Q: The target is the head-tail adaptor protein from Blastochloris, possibly just one domain of it.

Target sequence: MTAAADLSTRLVIEAPHEVPDGAGGVTRTFVDAGRLWAKLAPLAMDARVIADSSLGVLTHRATVRARAELSTAHRLRLGARRFRIRAVRDAGRFLELLLEEERG

Starting nanobody, numbered sequentially along the chain: EVQLLESGGGLVQPGGSLRLSCAASGRTLSDYVVGWFRQAPGKGREFVATIYWESGNAYYGDSVKGRFTISRDNSKNTAYLQMNSLRAEDTAVYYCAAVTISSPSLYSEKGYDYWGQGTQVTVSS

Structure prediction before any mutation:
Amino acid sequence: MTAAADLSTRLVIEAPHEVPDGAGGVTRTFVDAGRLWAKLAPLAMDARVIADSSLGVLTHRATVRARAELSTAHRLRLGARRFRIRAVRDAGRFLELLLEEERG
Amino acid sequence: EVQLLESGGGLVQPGGSLRLSCAASGRTLSDYVVGWFRQAPGKGREFVATIYWESGNAYYGDSVKGRFTISRDNSKNTAYLQMNSLRAEDTAVYYCAAVTISSPSLYSEKGYDYWGQGTQVTVSS
Repeated sequence: MTAAADLSTRLVIEAPHEVPDGAGGVTRTFVDAGRLWAKLAPLAMDARVIADSSLGVLTHRATVRARAELSTAHRLRLGARRFRIRAVRDAGRFLELLLEEERG
Repeated sequence: EVQLLESGGGLVQPGGSLRLSCAASGRTLSDYVVGWFRQAPGKGREFVATIYWESGNAYYGDSVKGRFTISRDNSKNTAYLQMNSLRAEDTAVYYCAAVTISSPSLYSEKGYDYWGQGTQVTVSS
């Protein structure tokens, strides 16, 4: 079980953000929306799931304190490393996030 | 649920300054974006500024960039709009608005879920 002290990795939350393009439309980008503390762990090879195309290839699990507004629309970043949130699982006082690390 | 209450509006001369406050209650705002819109008579609500509460990243409408500054004080659960170099065209009712970081549409009033009742700013010589 995860204790709050185990949440030792500081990740950037990236949120989708629509920017007017000057021609009447928008472009969507991702912006720094804040930080969270996480326990970030790689998934073992036998636990990595090549799910259908909607989930991609899971590479990591993150445990974070429960937050109502965090969803698969967001991304996480650790320095140059970027992670898509493929699933959010409720675990009481925590969320378990299933992540796919994006290749650079 | 978030409740918003604006204050600090009033009458000011051109070139003057005002600071608007938006006090929030109901929840901590760490997962929220807070913004300001304004509505002049006979016009729709115009985007003024917005801030991601936790990161402090702020974005501004073109007409106010360089003159207005949005900020927040987490200990008071309050956002501020510092308005400098005010002009007659800044005359409007100013509204505070809020939404979670799940909303991507922050330059439009449609992107916000919670609204204050507004505070009047009048810039007149």

A: All structures and outcomes here are computed predictions, not measurements.

Q: What does E54N do in the binder's CDR2?

A: Computed binding drops sharply. E54 lies against target G34 and forms a salt bridge with target R67, whereas the asparagine design has no reliable placement. Losing the negative charge may be the cause.

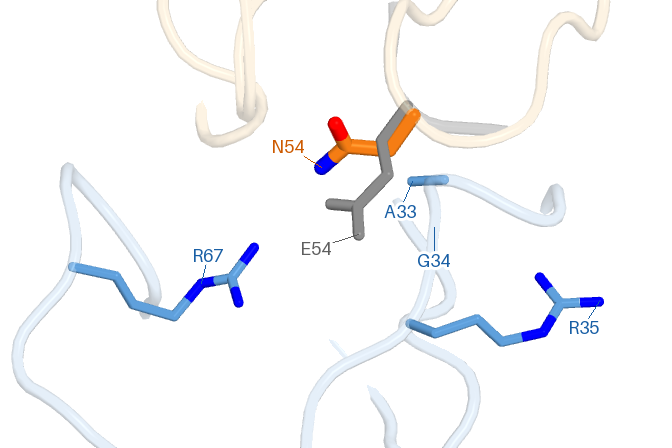
E54N near target G34, R35 and R67, with the old side chain gray, the new one orange and target residues blue. Here and below, any dashes link polar atoms that lie close in one sampled model; some don't hold up in repeat predictions, and the text doesn't count them.

Q: And Y107S, in CDR3?

A: It is predicted to be very harmful. The tyrosine hydrogen-bonds to target H17 and rests against H17 and P20. Serine is probably too short to cover that stretch of strand, and the pose becomes uncertain.

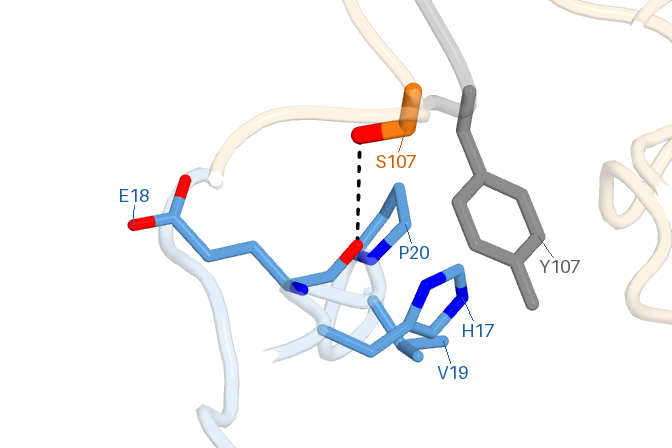
Y107S beside target H17, E18, V19 and P20.

Q: How does Y59F fare in CDR2?

A: The modelled interface improves, making this the running best. Tyrosine touches target H17; phenylalanine touches both H17 and V31, and binder Y52 gains contact with target A15. Without its hydroxyl, the ring seems to suit this partly nonpolar patch better.

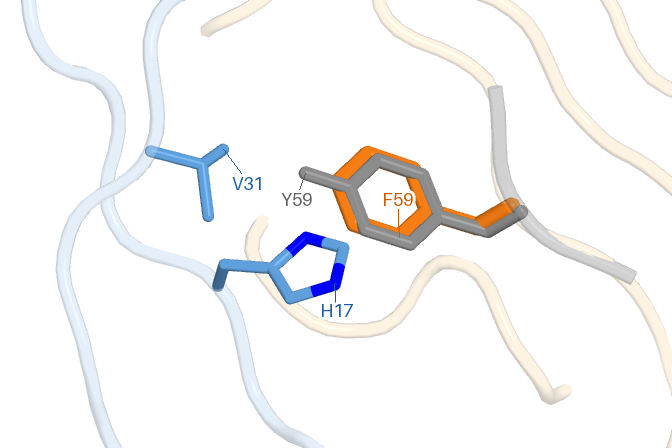
Y59F with target H17 and V31.

Q: With F59 in place, what about S55T in CDR2?

A: It scores far below the running best. Serine hydrogen-bonds to the backbone of target D32 and nestles against D32 and A33. Threonine also has a hydroxyl, yet gives no trustworthy pose, perhaps because its extra methyl crowds the site.

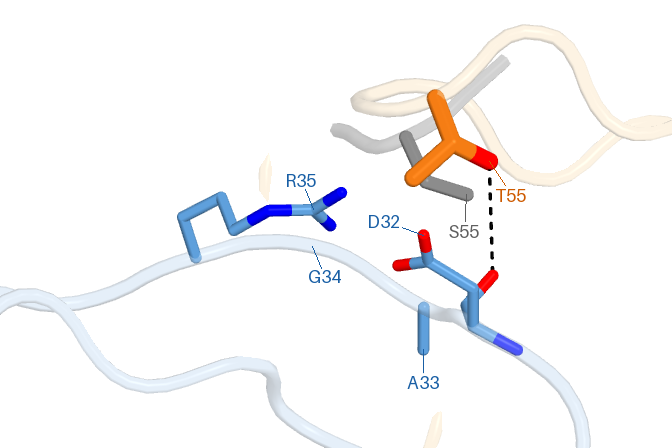
S55T alongside target D32, A33 and G34.

Q: What happens with E54D?

A: Computed binding goes up, and D54 joins F59 in the running best. Aspartate keeps the contact with target G34 but trades the R67 salt bridge for a hydrogen bond to the backbone of target R35. Binder Y52 loses its A15 contact. That salt bridge is therefore dispensable, and the contrast with asparagine suggests that a carboxylate matters, with the shorter one fitting better.

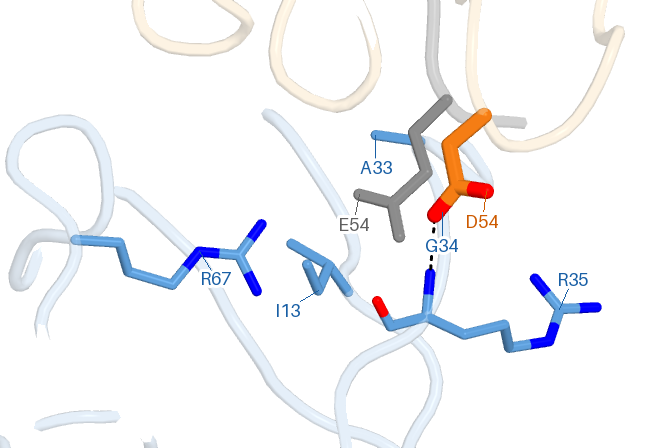
E54D among target G34, R35 and R67.

Q: How about S55G?

A: The modelled interface deteriorates badly, leaving no dependable pose. Glycine removes the side chain that bonds to target D32 and touches A33. Taken with threonine, this suggests the site needs both a hydroxyl and a small size.

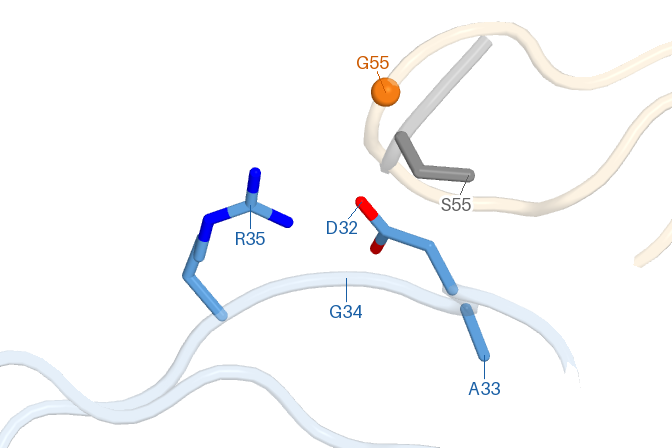
S55G laid onto the earlier design's pose, near target D32 and A33.

Q: What does D31T do in CDR1?

A: It is predicted to be helpful and is carried forward with F59 and D54. Aspartate forms a salt bridge with target R67 but also sits near the like-charged E69 in the same loop. Threonine simply touches E69, and binder Y52 gains packing against target H17. Relief from repulsion probably outweighs the lost bridge.

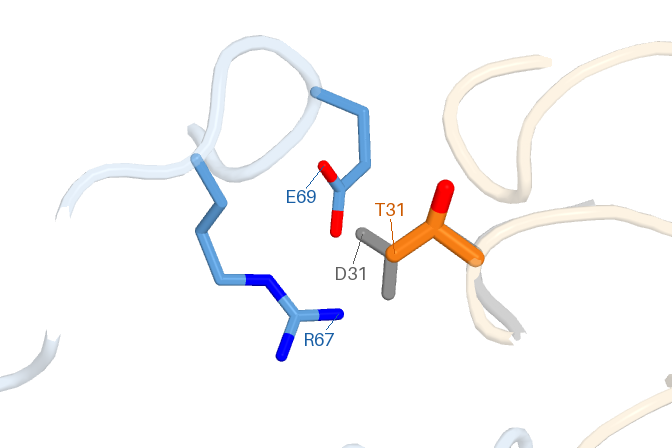
D31T facing target R67 and E69.

Q: And Y52S, in CDR2?

A: This design underperforms heavily in silico. The tyrosine hydrogen-bonds to target H17 and lies across H17, V31 and A33. Serine presumably cannot span those strand residues, and the nanobody's position is left unresolved.

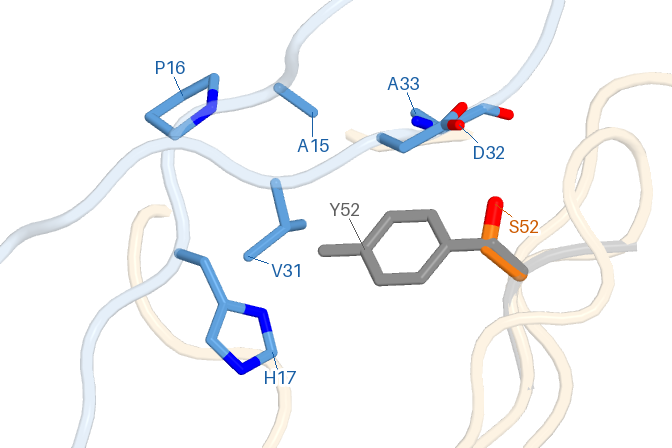
Y52S laid onto the earlier design's pose, with target H17, V31 and A33.

Q: What about N57D, in the same loop?

A: Computed binding falls steeply, with no convincing placement. Asparagine hydrogen-bonds to the backbone of target D32. Aspartate has a similar shape but cannot donate a side-chain hydrogen bond, and it brings negative charge toward an acidic residue. Either could explain the loss.

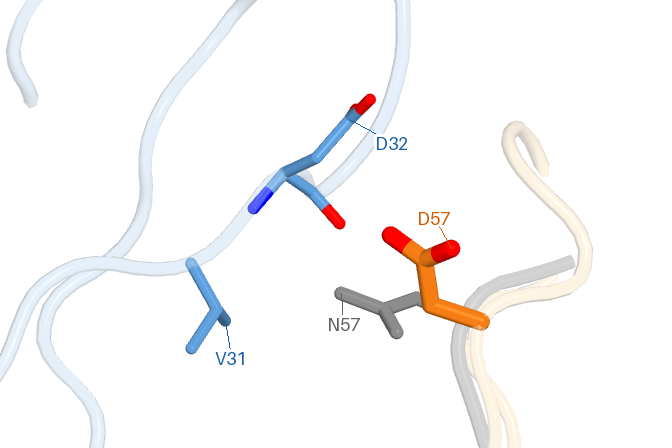
N57D laid onto the earlier design's pose, beside target V31 and D32.

Q: How does T31K compare?

A: It scores about level with the running best, so T31 stays. Lysine touches target R67 as well as E69 but forms no salt bridge. With both charges nearby, attraction and repulsion may offset each other.

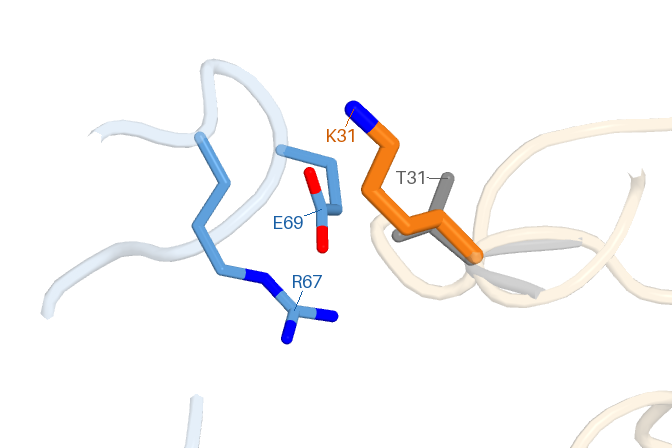
T31K next to target R67 and E69.

Q: What comes of P104T in CDR3?

A: The swap is predicted to be harmless but brings no gain, so proline remains. Threonine preserves the contacts with target P16 and E18, while the hydrogen bonds to E18 from this position's backbone and from binder S105 both disappear. Those bonds appear not to be essential.

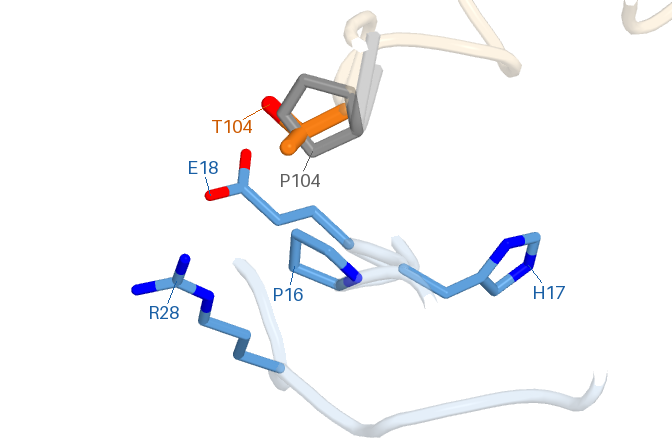
P104T with target P16, E18 and R28.

Q: And Y107N?

A: It is predicted to be severely harmful. In the running best, tyrosine hydrogen-bonds to target H17 and covers the strand from H17 through P20. Asparagine, like serine, yields no credible pose, suggesting that a smaller polar group cannot replace the ring.

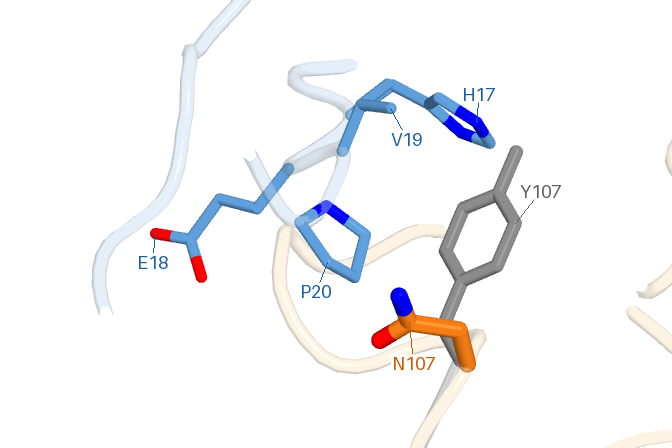
Y107N laid onto the earlier design's pose, along target H17 through P20.

Q: What does P104A change?

A: Computed binding is about the same, and the swap is not kept. Alanine retains the contacts with target P16 and E18 and the main-chain hydrogen bond to E18. The proline ring itself seems optional.

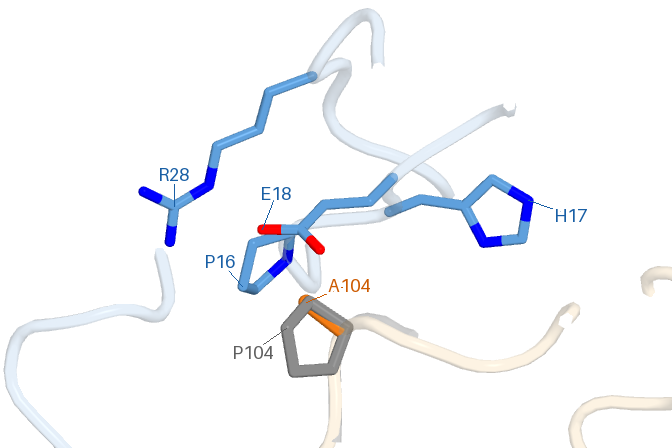
P104A near target P16, H17 and E18.

Q: How does F59L do?

A: It scores well below the running best, by a large margin. Leucine touches target H17 but no longer V31, which binder N57 now contacts. Binder Y52 loses its hydrogen bond and packing with H17, and binder Y107 loses contact with target E18. A flat ring may support this cluster in a way a branched chain cannot.

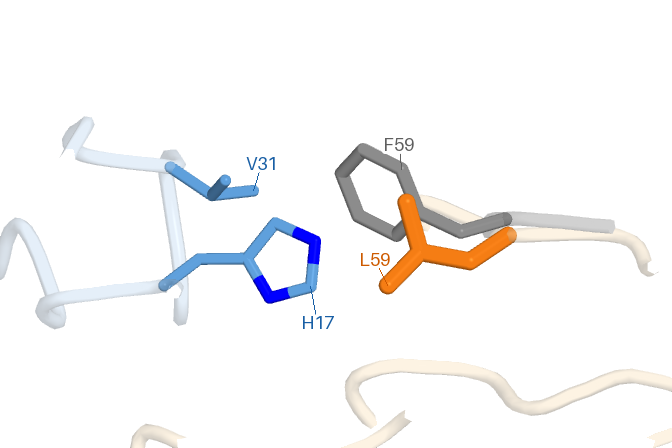
F59L beside target H17 and V31.

Q: And F59N?

A: The modelled interface deteriorates drastically. Phenylalanine's contacts with target H17 and V31 give way to an uncertain pose. Asparagine is smaller and polar, so the result again points to a need for an aromatic surface.

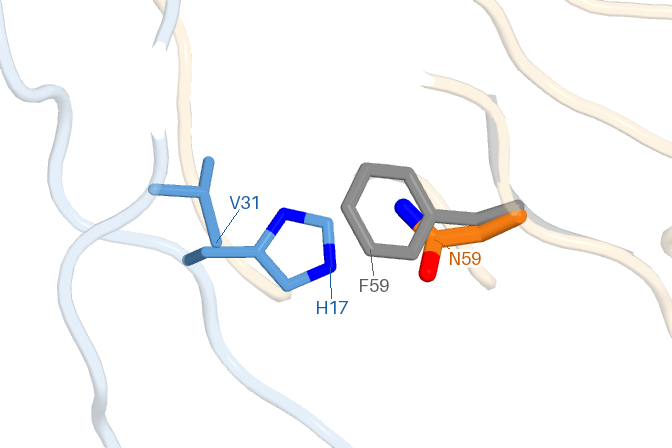
F59N laid onto the earlier design's pose, with target H17 and V31.

Q: What about T31S?

A: It is predicted to be neutral, leaving T31 in place. Serine still touches target E69 and adds hydrogen bonds to R67 and E69, to no apparent benefit. Since threonine, lysine and serine fare alike, shedding the negative charge is probably what counts.

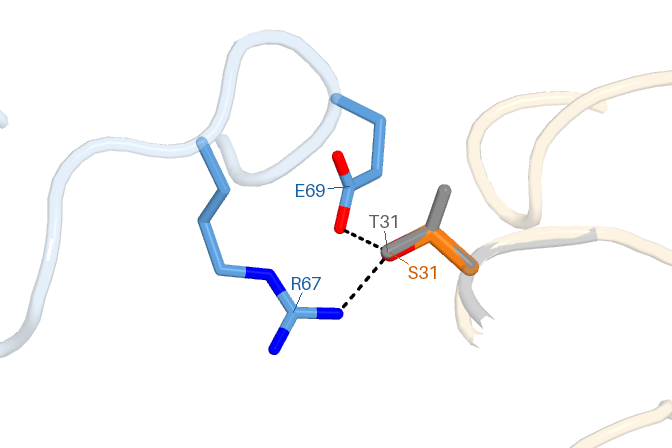
S31 and the threonine it replaces in T31S, by target R67 and E69.

Q: What does S103D do in CDR3?

A: Computed binding goes down. Serine only grazes target P16, and aspartate makes no consistent contact with the target. So small a change in contacts does not explain the decline.

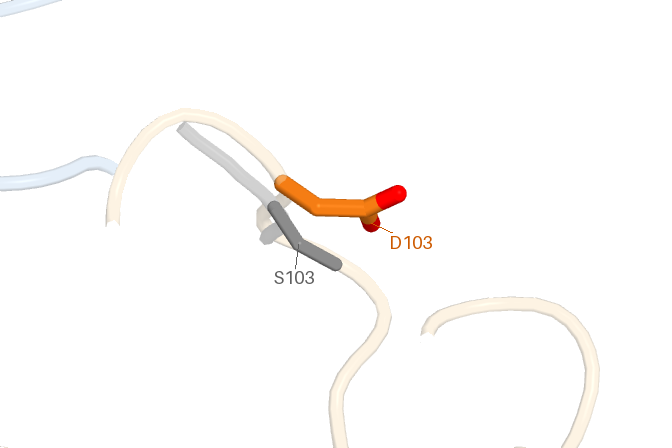
S103D, with no target residue close enough to be drawn.

Q: And P104D, next door?

A: This design underperforms greatly in silico. Aspartate loses proline's hold on target P16 and E18. The damage spreads along CDR3: binder T100 leaves target E69, while binder I101 and S105 lose their hydrogen bonds to target H74 and E18, respectively. As alanine and threonine are tolerated, repulsion from E18 is a likely cause.

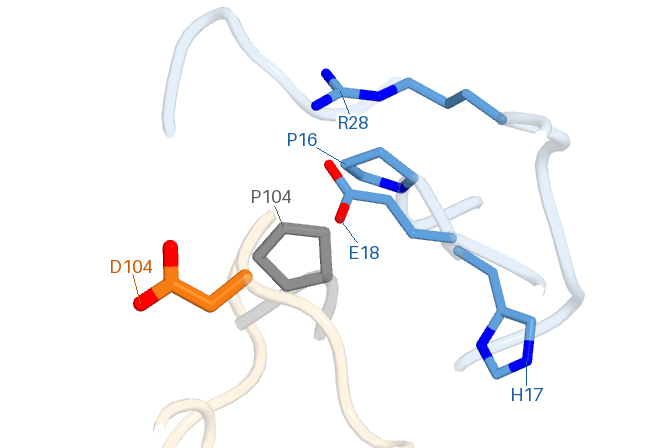
P104D near target P16, E18 and R28.

Q: How does Y52F fare?

A: It scores below the running best. Phenylalanine keeps the contacts with target V31 and A33 but loses the hydrogen bond and packing with H17, and binder Y107 loses contact with target E18. The drop is milder than with serine, suggesting that the ring provides the main support and the hydroxyl adds to it.

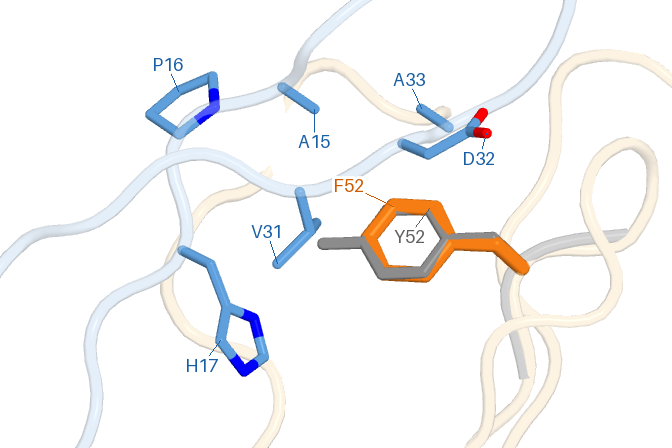
Y52F among target H17, V31 and A33.

Q: Which design is best overall?

A: The one carrying D31T+E54D+Y59F. It scores far above the start, and its interface is predicted with confidence.

Final sequence: EVQLLESGGGLVQPGGSLRLSCAASGRTLSTYVVGWFRQAPGKGREFVATIYWDSGNAFYGDSVKGRFTISRDNSKNTAYLQMNSLRAEDTAVYYCAAVTISSPSLYSEKGYDYWGQGTQVTVSS

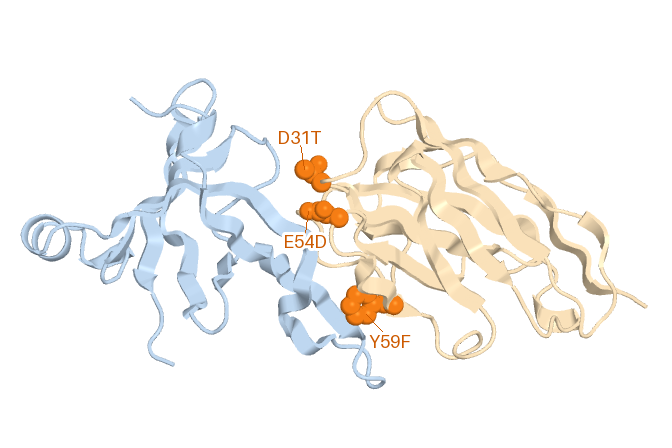
The final complex, with the target pale blue, the binder pale orange and the side chains changed by D31T+E54D+Y59F as orange spheres.

Q: What does this target want from a binder?

A: The predictions favor three aromatic rings around target H17: tyrosines at binder positions 52 and 107, which hydrogen-bond to it, and phenylalanine at 59, which also reaches target V31. They favor short polar side chains along the target backbone from D32 to R35, namely aspartate at 54, serine at 55 and asparagine at 57. Even conservative swaps there can be very costly.

Binder position 31, facing target R67 and E69, accepts threonine, serine or lysine, and 104 accepts proline, alanine or threonine. Binder T100, I101 and S105 also contact the target, with I101 reaching I13, A33, E69 and H74, but these positions are never varied, so their preferences are unknown.

The predictions argue against replacing the rings with smaller side chains, removing the hydroxyl at 52, enlarging or removing the side chain at 55, or neutralizing 54. They also disfavor aspartate at 31, 57, 103 and 104, especially at 57 and 104, beside the target's acidic D32 and E18.